Side-chain edits in a nanobody against a putative bacterial transcriptional regulator

A glutamine in a proline-flanked loop marked this site on the target, a putative bacterial transcriptional regulator. Beside it lay a helical face bearing alanine, leucine, arginine and methionine, and a second helix ending in an acidic loop. All structures and binding outcomes were computed, and none was measured.

Target sequence: MLDPQAFFEALADPIRRRILTMLLEHDELCVCDLHSALDAPQPKISRHLAVLRGAELVLARRDGVWMRYRLHPQLPAWALRILMHMKDGLGTETITPAPAPSVCAPCET

Starting nanobody: QVQLVESGGALVQPGGSLRLSCAASGFTISGAVPRWYRQAPGKEREWVAGMQDLIGRTSYEDSVKGRFTISRDDARNTVYLQMNSLKPEDTAVYYCNVDDYRNYWGQGTQVTVSS

Predicted structure:
Amino acid sequence: MLDPQAFFEALADPIRRRILTMLLEHDELCVCDLHSALDAPQPKISRHLAVLRGAELVLARRDGVWMRYRLHPQLPAWALRILMHMKDGLGTETITPAPAPSVCAPCET
Amino acid sequence: QVQLVESGGALVQPGGSLRLSCAASGFTISGAVPRWYRQAPGKEREWVAGMQDLIGRTSYEDSVKGRFTISRDDARNTVYLQMNSLKPEDTAVYYCNVDDYRNYWGQGTQVTVSS
């Protein structure tokens, strides 16, 4: 089950908060999508995804040669509610660039 | 008193379909997070499908994606699992779970897929 301490520690980083906001808005994303939208290097994004995955906030799946990430499908209701309020508090108006769909580097880890 | 009652489990042939129901009483499923789990004999309970209606999303375990559909009817306060193209490996007791500040569980309904 989700550990509340790990959950709040994961939210302490602005890049991880931005990743989670994007995963609230988009069902699945690859590292390339996050790299484009967040203007951060792919190795940095991958390290943050590893932290989120270790905290059980996101789930990775292999889709052919792609590695795709989504919010963990078993997130408890209390965590989902916190993430939704976090997104609202961070502001939402700016036009977010559409993720670059199928041009992502395959099988990112 | 809070209750979740599953129904609709049956013996079906491979390729068949079933619809499971999970009727909730004592609380409203609107605003909650409904899920289905299953447990085959001698195995751990595994997540099958979930509704994250708070963010307008449904999710499925990879082996059931495209074959199973979770849904709900708020007027009937009921969660459903439509299971199509059933396979022998889908044989299990299916459990309804609803997360609303507390986790509520049903007693399970048996699904058997066999020739």

Numbering was sequential along each chain, without an antibody scheme. Every edit was in the binder, and each mutant was built from and compared with the incumbent, the best design up to that point.

After D99->L in CDR3, the predicted affinity was lower, and the starting design remained the incumbent. D99 had rested against target A77 and hydrogen-bonded to its backbone. The mutant could not be placed reliably, but a leucine side chain cannot form that bond, which may explain the loss.

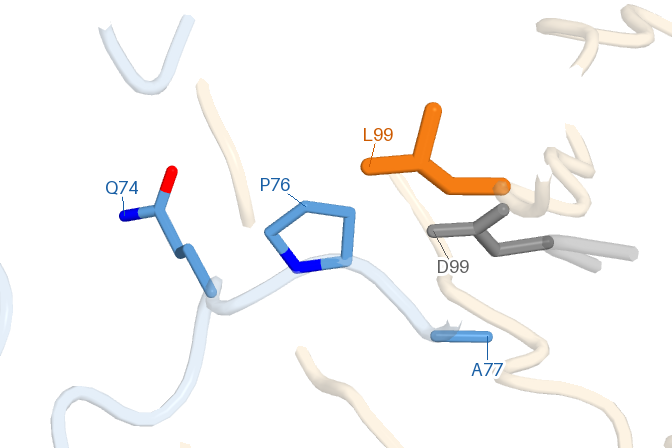
D99->L near target Q74, P76 and A77, with the old side chain gray, the new one orange and target residues blue. Only one of the repeated predictions is pictured each time, with dashes for its possible hydrogen bonds; some don't hold up in repeat predictions, and the text doesn't count them.

The R57->K mutant's predicted affinity seemed about the same as the incumbent's, and R57 stayed. This CDR2 arginine had hydrogen-bonded to the backbone of target L23 and L24 and formed a salt bridge with D27. Lysine lost the bridge but bonded to the backbone of L23 and H26, suggesting that either long, basic donor could serve.

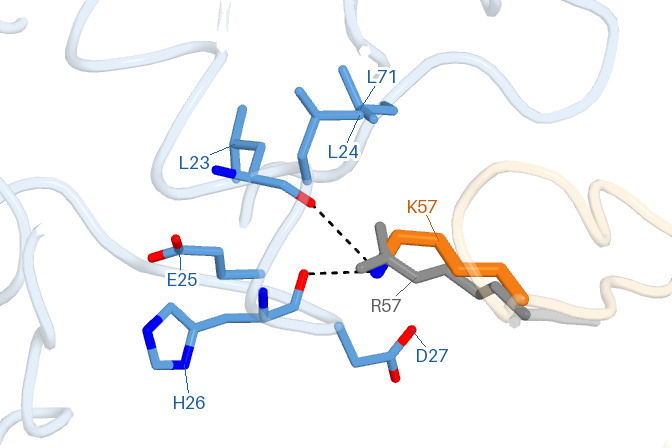
R57->K beside target L23 through D27 and L71.

With L54->Y installed in CDR2, the binder was predicted to be equivalent, and the edit was dropped. Tyrosine kept leucine's contact with target L80 and added packing and a hydrogen bond with R81. Binder I55 lost target L24, however, which perhaps offset the gain.

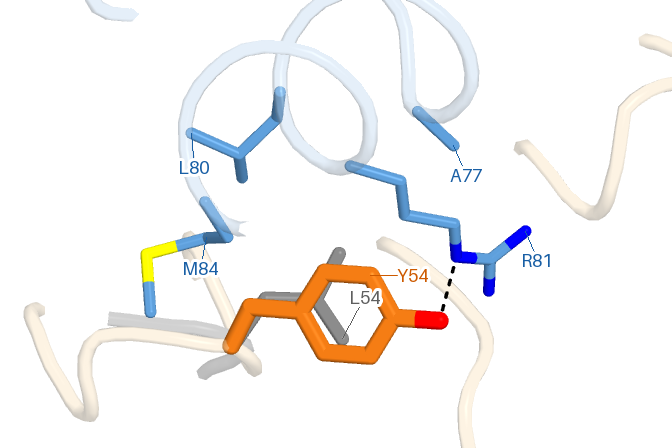
L54->Y with target A77, L80, R81 and M84.

When V33->I and T58->I were engineered in together, the binder became a tighter predicted partner and the new incumbent. In CDR1, I33 lay against target A77 as valine had, possibly filling the space better. Position 58 in CDR2 made no lasting contact before or after. Binder Q52 gained a hydrogen bond to the target P73 backbone, but neither edit could be credited separately.

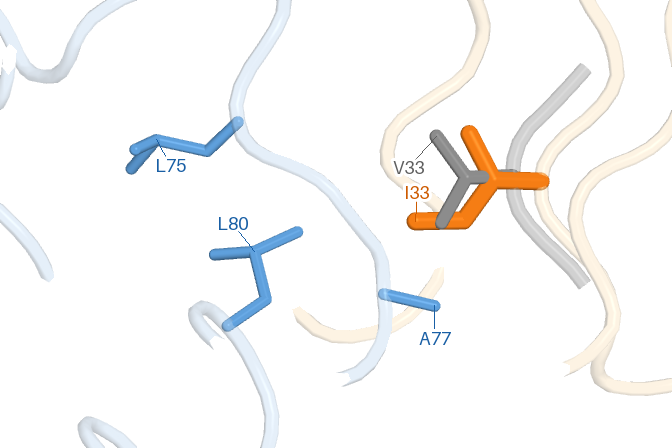
V33->I facing target L75, A77 and L80.

For Q52->L, D100->G and Y101->D together, the computed verdict was stabilizing, and all three were carried forward. In CDR2, L52 gave up glutamine's hydrogen bonds to the backbone of target H72 and P73 but kept a nonpolar contact with L80. In CDR3, G100 grazed target A77 and R81, where aspartate had held no stable contact, and D101 lost tyrosine's contacts with W78 and R81. Binder R35 gained a bond to the target P73 backbone, and both it and Y37 settled against Q74. A closer fit around that loop may have outweighed the losses, though no edit was isolated.

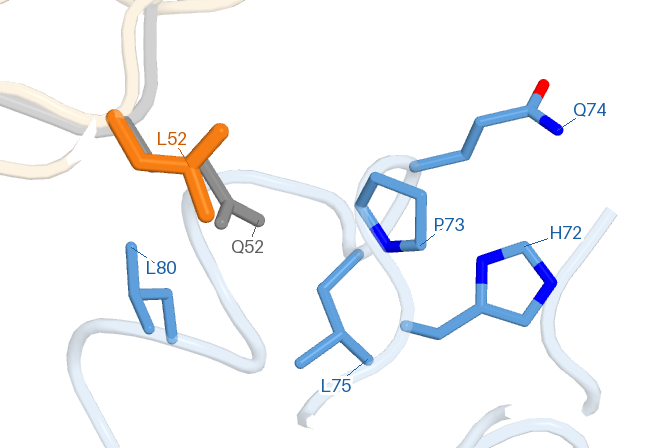
Q52->L beside target H72 through L75 and L80.

Introduced next, S59->P was a predicted improvement and joined the incumbent. Serine, at the end of CDR2, had only brushed target R70 and P73. Proline sat against P73, plausibly adding nonpolar contact while stiffening the binder backbone. Binder R57 exchanged its salt bridge with target D27 for packing against L24.

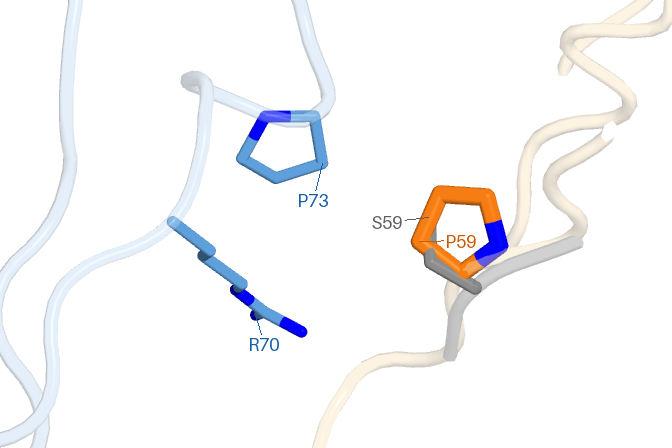
S59->P near target R70 and P73.

After P59->V, the predicted affinity was about the same, so proline stayed. Valine also met target P73, and binder R57 reversed its exchange. A small nonpolar contact therefore seemed to matter more than proline's rigidity.

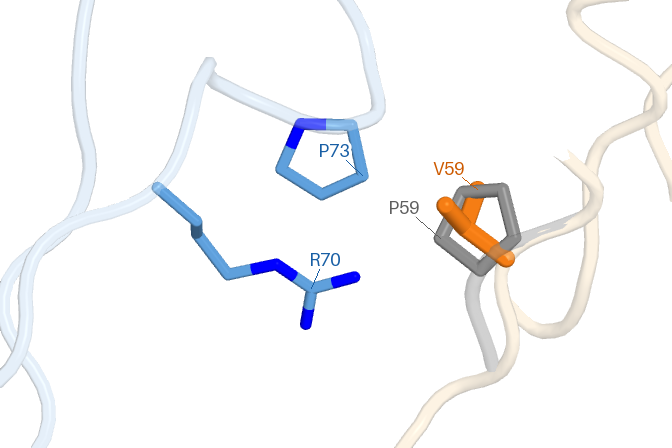
P59->V near target R70 and P73.

The R35->Q mutant's computed affinity appeared far lower, and it was discarded. This CDR1 arginine had lain along target Q74 and hydrogen-bonded to the backbone of P73 and L75. Glutamine only skimmed the loop, and binder D99 lost its packing against target A77. The shorter, neutral side chain probably could not reach the loop's carbonyls.

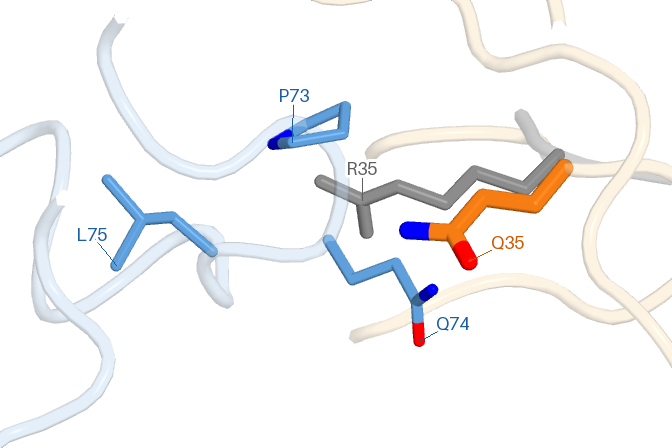
R35->Q at target P73, Q74 and L75.

With L52->Y and R57->H installed, the binder was predicted to be far inferior, and neither was kept. Y52 retained target L80 and added backbone bonds to P73 and Q74. H57 kept arginine's bond to the target L24 backbone but lost the one to L23. Binder L54 also left target L80 and R81, suggesting that the rings had disturbed the seating of CDR2.

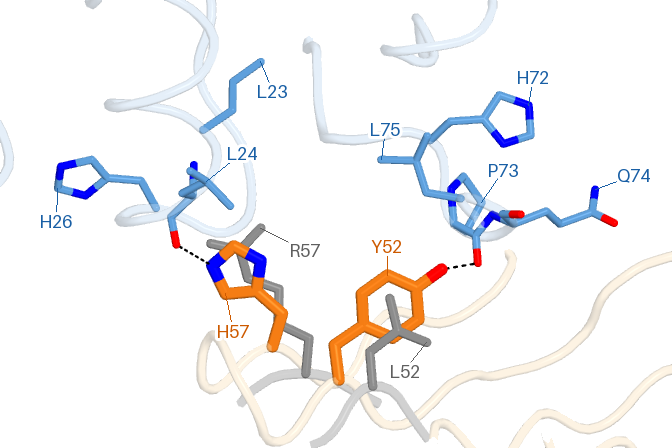
R57->H and L52->Y with target L23, L24, H26 and H72 through L75.

Engineering in L54->I left the binder an essentially unchanged partner in the prediction, and leucine stayed. Isoleucine maintained contact with target L80 and R81 but lost M84. As with tyrosine earlier, the position seemed tolerant of shape while L80 remained covered.

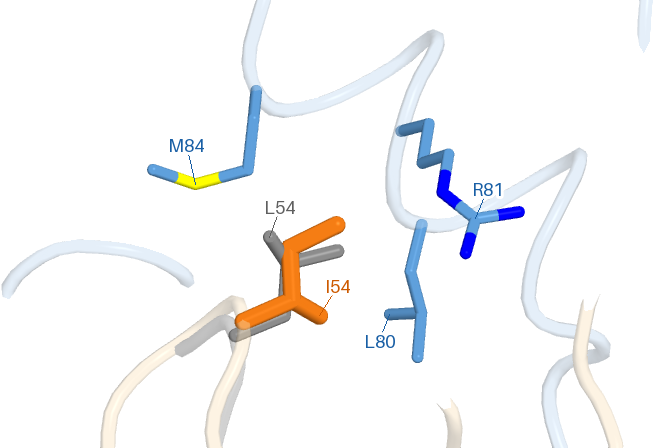
L54->I against target L80, R81 and M84.

For R35->H with I55->Y, the computed verdict was strongly destabilizing, and both were rejected. H35 still touched target Q74 but made none of arginine's backbone bonds. In CDR2, I55 had contacted target L80 and M84, whereas Y55 met L24, M84 and K87. Binder L54 shifted from the target helix to L71. Both the loop and helix contacts thus appeared to suffer.

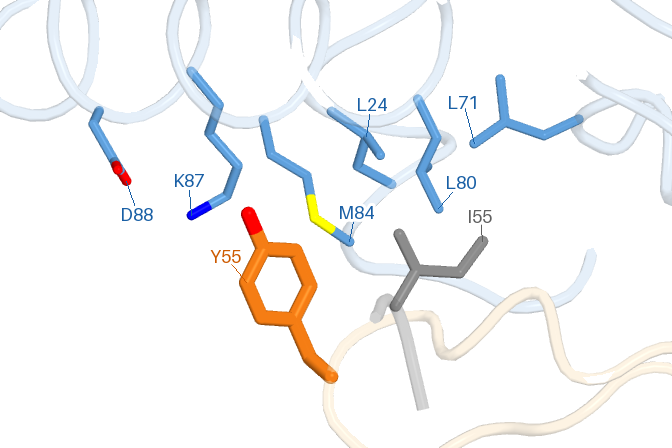
I55->Y among target L24, L71, L80, M84, K87 and D88.

Introduced alone, I55->Y was a predicted setback and was dropped. Tyrosine kept target L80 and M84 and added L24, but binder L54 lost L80 and R81, and binder R57 traded its backbone bond to L23 for one to E25. The ring seemed to crowd its neighbours. The loss was milder than in the preceding pair, implicating R35->H there too.

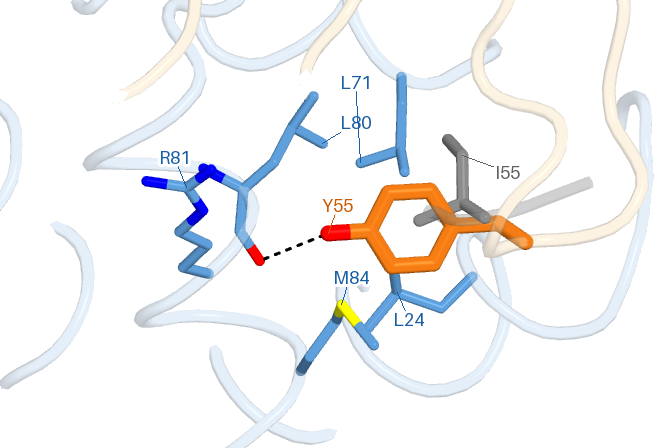
I55->Y among target L24, L71, L80, R81 and M84.

After R35->G and D99->T, the predicted affinity was lower, and the incumbent stood. G35 hardly reached target Q74, and T99 lay against P76 without aspartate's bond to A77. The pose shifted, with binder G31 and Y37 losing their hydrogen bonds to target R81 and Q74, respectively. New packing by binder I33 and W47 may have made this loss milder than that from R35->Q.

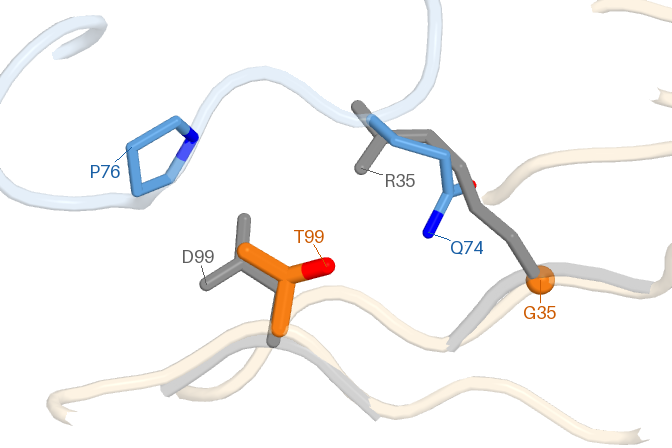
D99->T and R35->G near target Q74 and P76, with the old binder laid onto the new pose.

The L52->Y mutant's predicted affinity was seemingly lower, so leucine stayed. Tyrosine kept target L80 and again bonded to the backbone of P73 and Q74, but binder R35 lost its bond to P73, perhaps through competition. The steeper fall when R57->H accompanied this edit suggested that histidine carried its own cost.

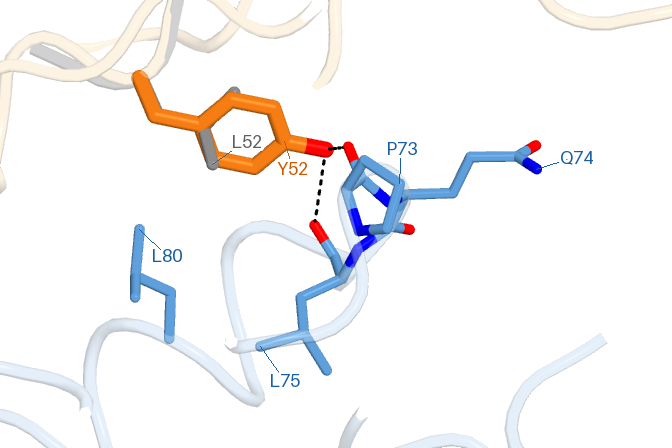
L52->Y with target P73, Q74, L75 and L80.

With L52->Y, L54->W and R57->M installed, the binder was expected to be far inferior, and none was retained. Y52 bonded to the backbone of target H72 and P73, and W54 covered the same helical residues as leucine. M57 touched target D27 but lost arginine's backbone bonds, while binder I55 left target L80. The missing donor or the added bulk could have deepened the loss seen with L52->Y alone.

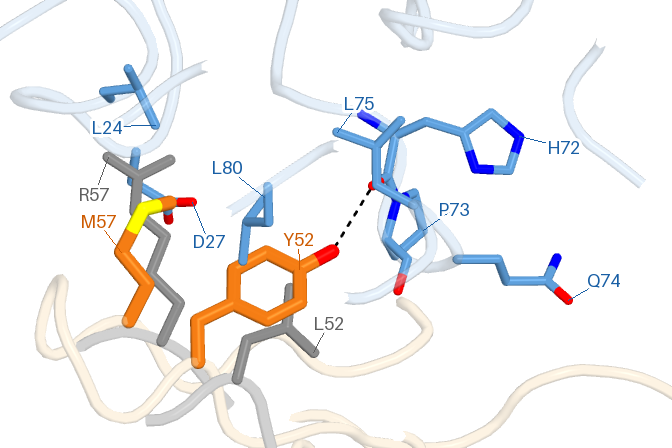
R57->M and L52->Y with target L24, D27, H72 through L75 and L80.

When D99->L and G100->W were engineered in, the binder became a far looser predicted partner and was set aside. No dependable pose emerged, as with D99->L earlier. Leucine removed the side chain that bonded to target A77, and tryptophan may have been too large where glycine had skirted A77 and R81.

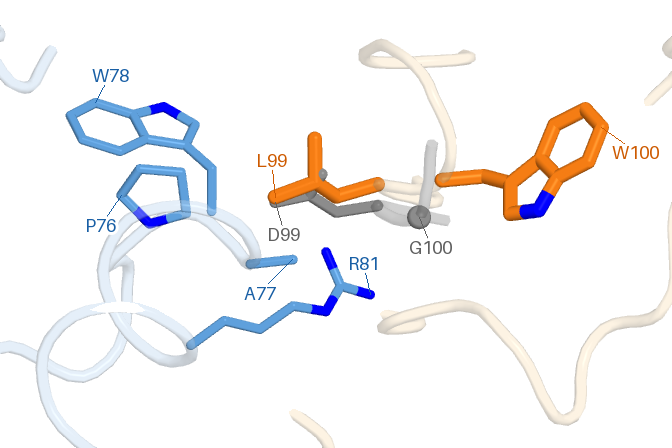
D99->L and G100->W near target P76, A77, W78 and R81, with the mutant laid onto the earlier pose.

For L54->R with R57->L, the computed verdict was destabilizing, and the incumbent remained. R54 lost target L80 and R81 and only grazed M84, possibly repelled by R81. L57 touched target D27 but, lacking a side-chain donor, made no bonds to L23 or L24. The two costs could not be separated.

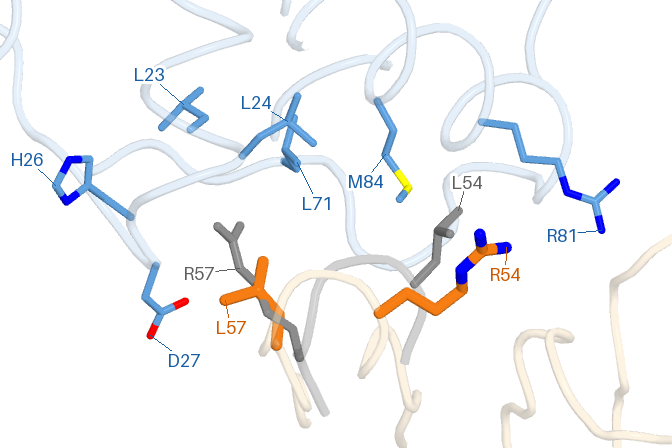
R57->L and L54->R with target L23, L24, H26, D27, L71, R81 and M84.

The best design carried V33->I, Q52->L, T58->I, S59->P, D100->G and Y101->D. It was predicted to bind far better than the start, with moderate confidence in the modelled interface.

Final sequence: QVQLVESGGALVQPGGSLRLSCAASGFTISGAIPRWYRQAPGKEREWVAGMLDLIGRIPYEDSVKGRFTISRDDARNTVYLQMNSLKPEDTAVYYCNVDGDRNYWGQGTQVTVSS

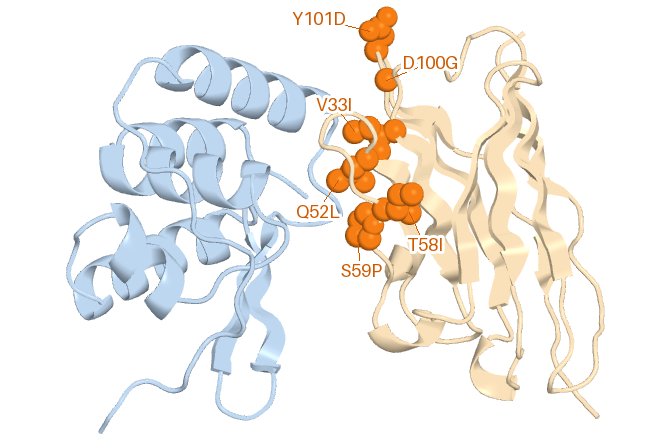
The final complex, with the target pale blue, the binder pale orange and side chains that differ from the start as orange spheres.

Overall, the predictions favored a binder that hydrogen-bonded to exposed target backbone in three places. These called for arginine at binder position 35 for target P73 and L75, arginine or lysine at 57 for the helix end around L23, and aspartate at 99 for A77. Binder Y37 and W47 flanked target Q74, and the G31 backbone bonded to target R81, though these positions were never edited.

Between those anchors, the predictions favored aliphatic side chains: isoleucine at 33 against target A77, leucine at 52 and isoleucine at 55 against L80, and proline or valine at 59 against P73. Position 54 accepted leucine, isoleucine or tyrosine. They disfavored shortening R35, replacing D99 with leucine, and placing tyrosine at 52 or 55, where new contacts came at the expense of neighbouring ones. Histidine or nonpolar residues at 57, arginine at 54 and tryptophan at 100 also fared poorly, although each was tested only alongside other edits.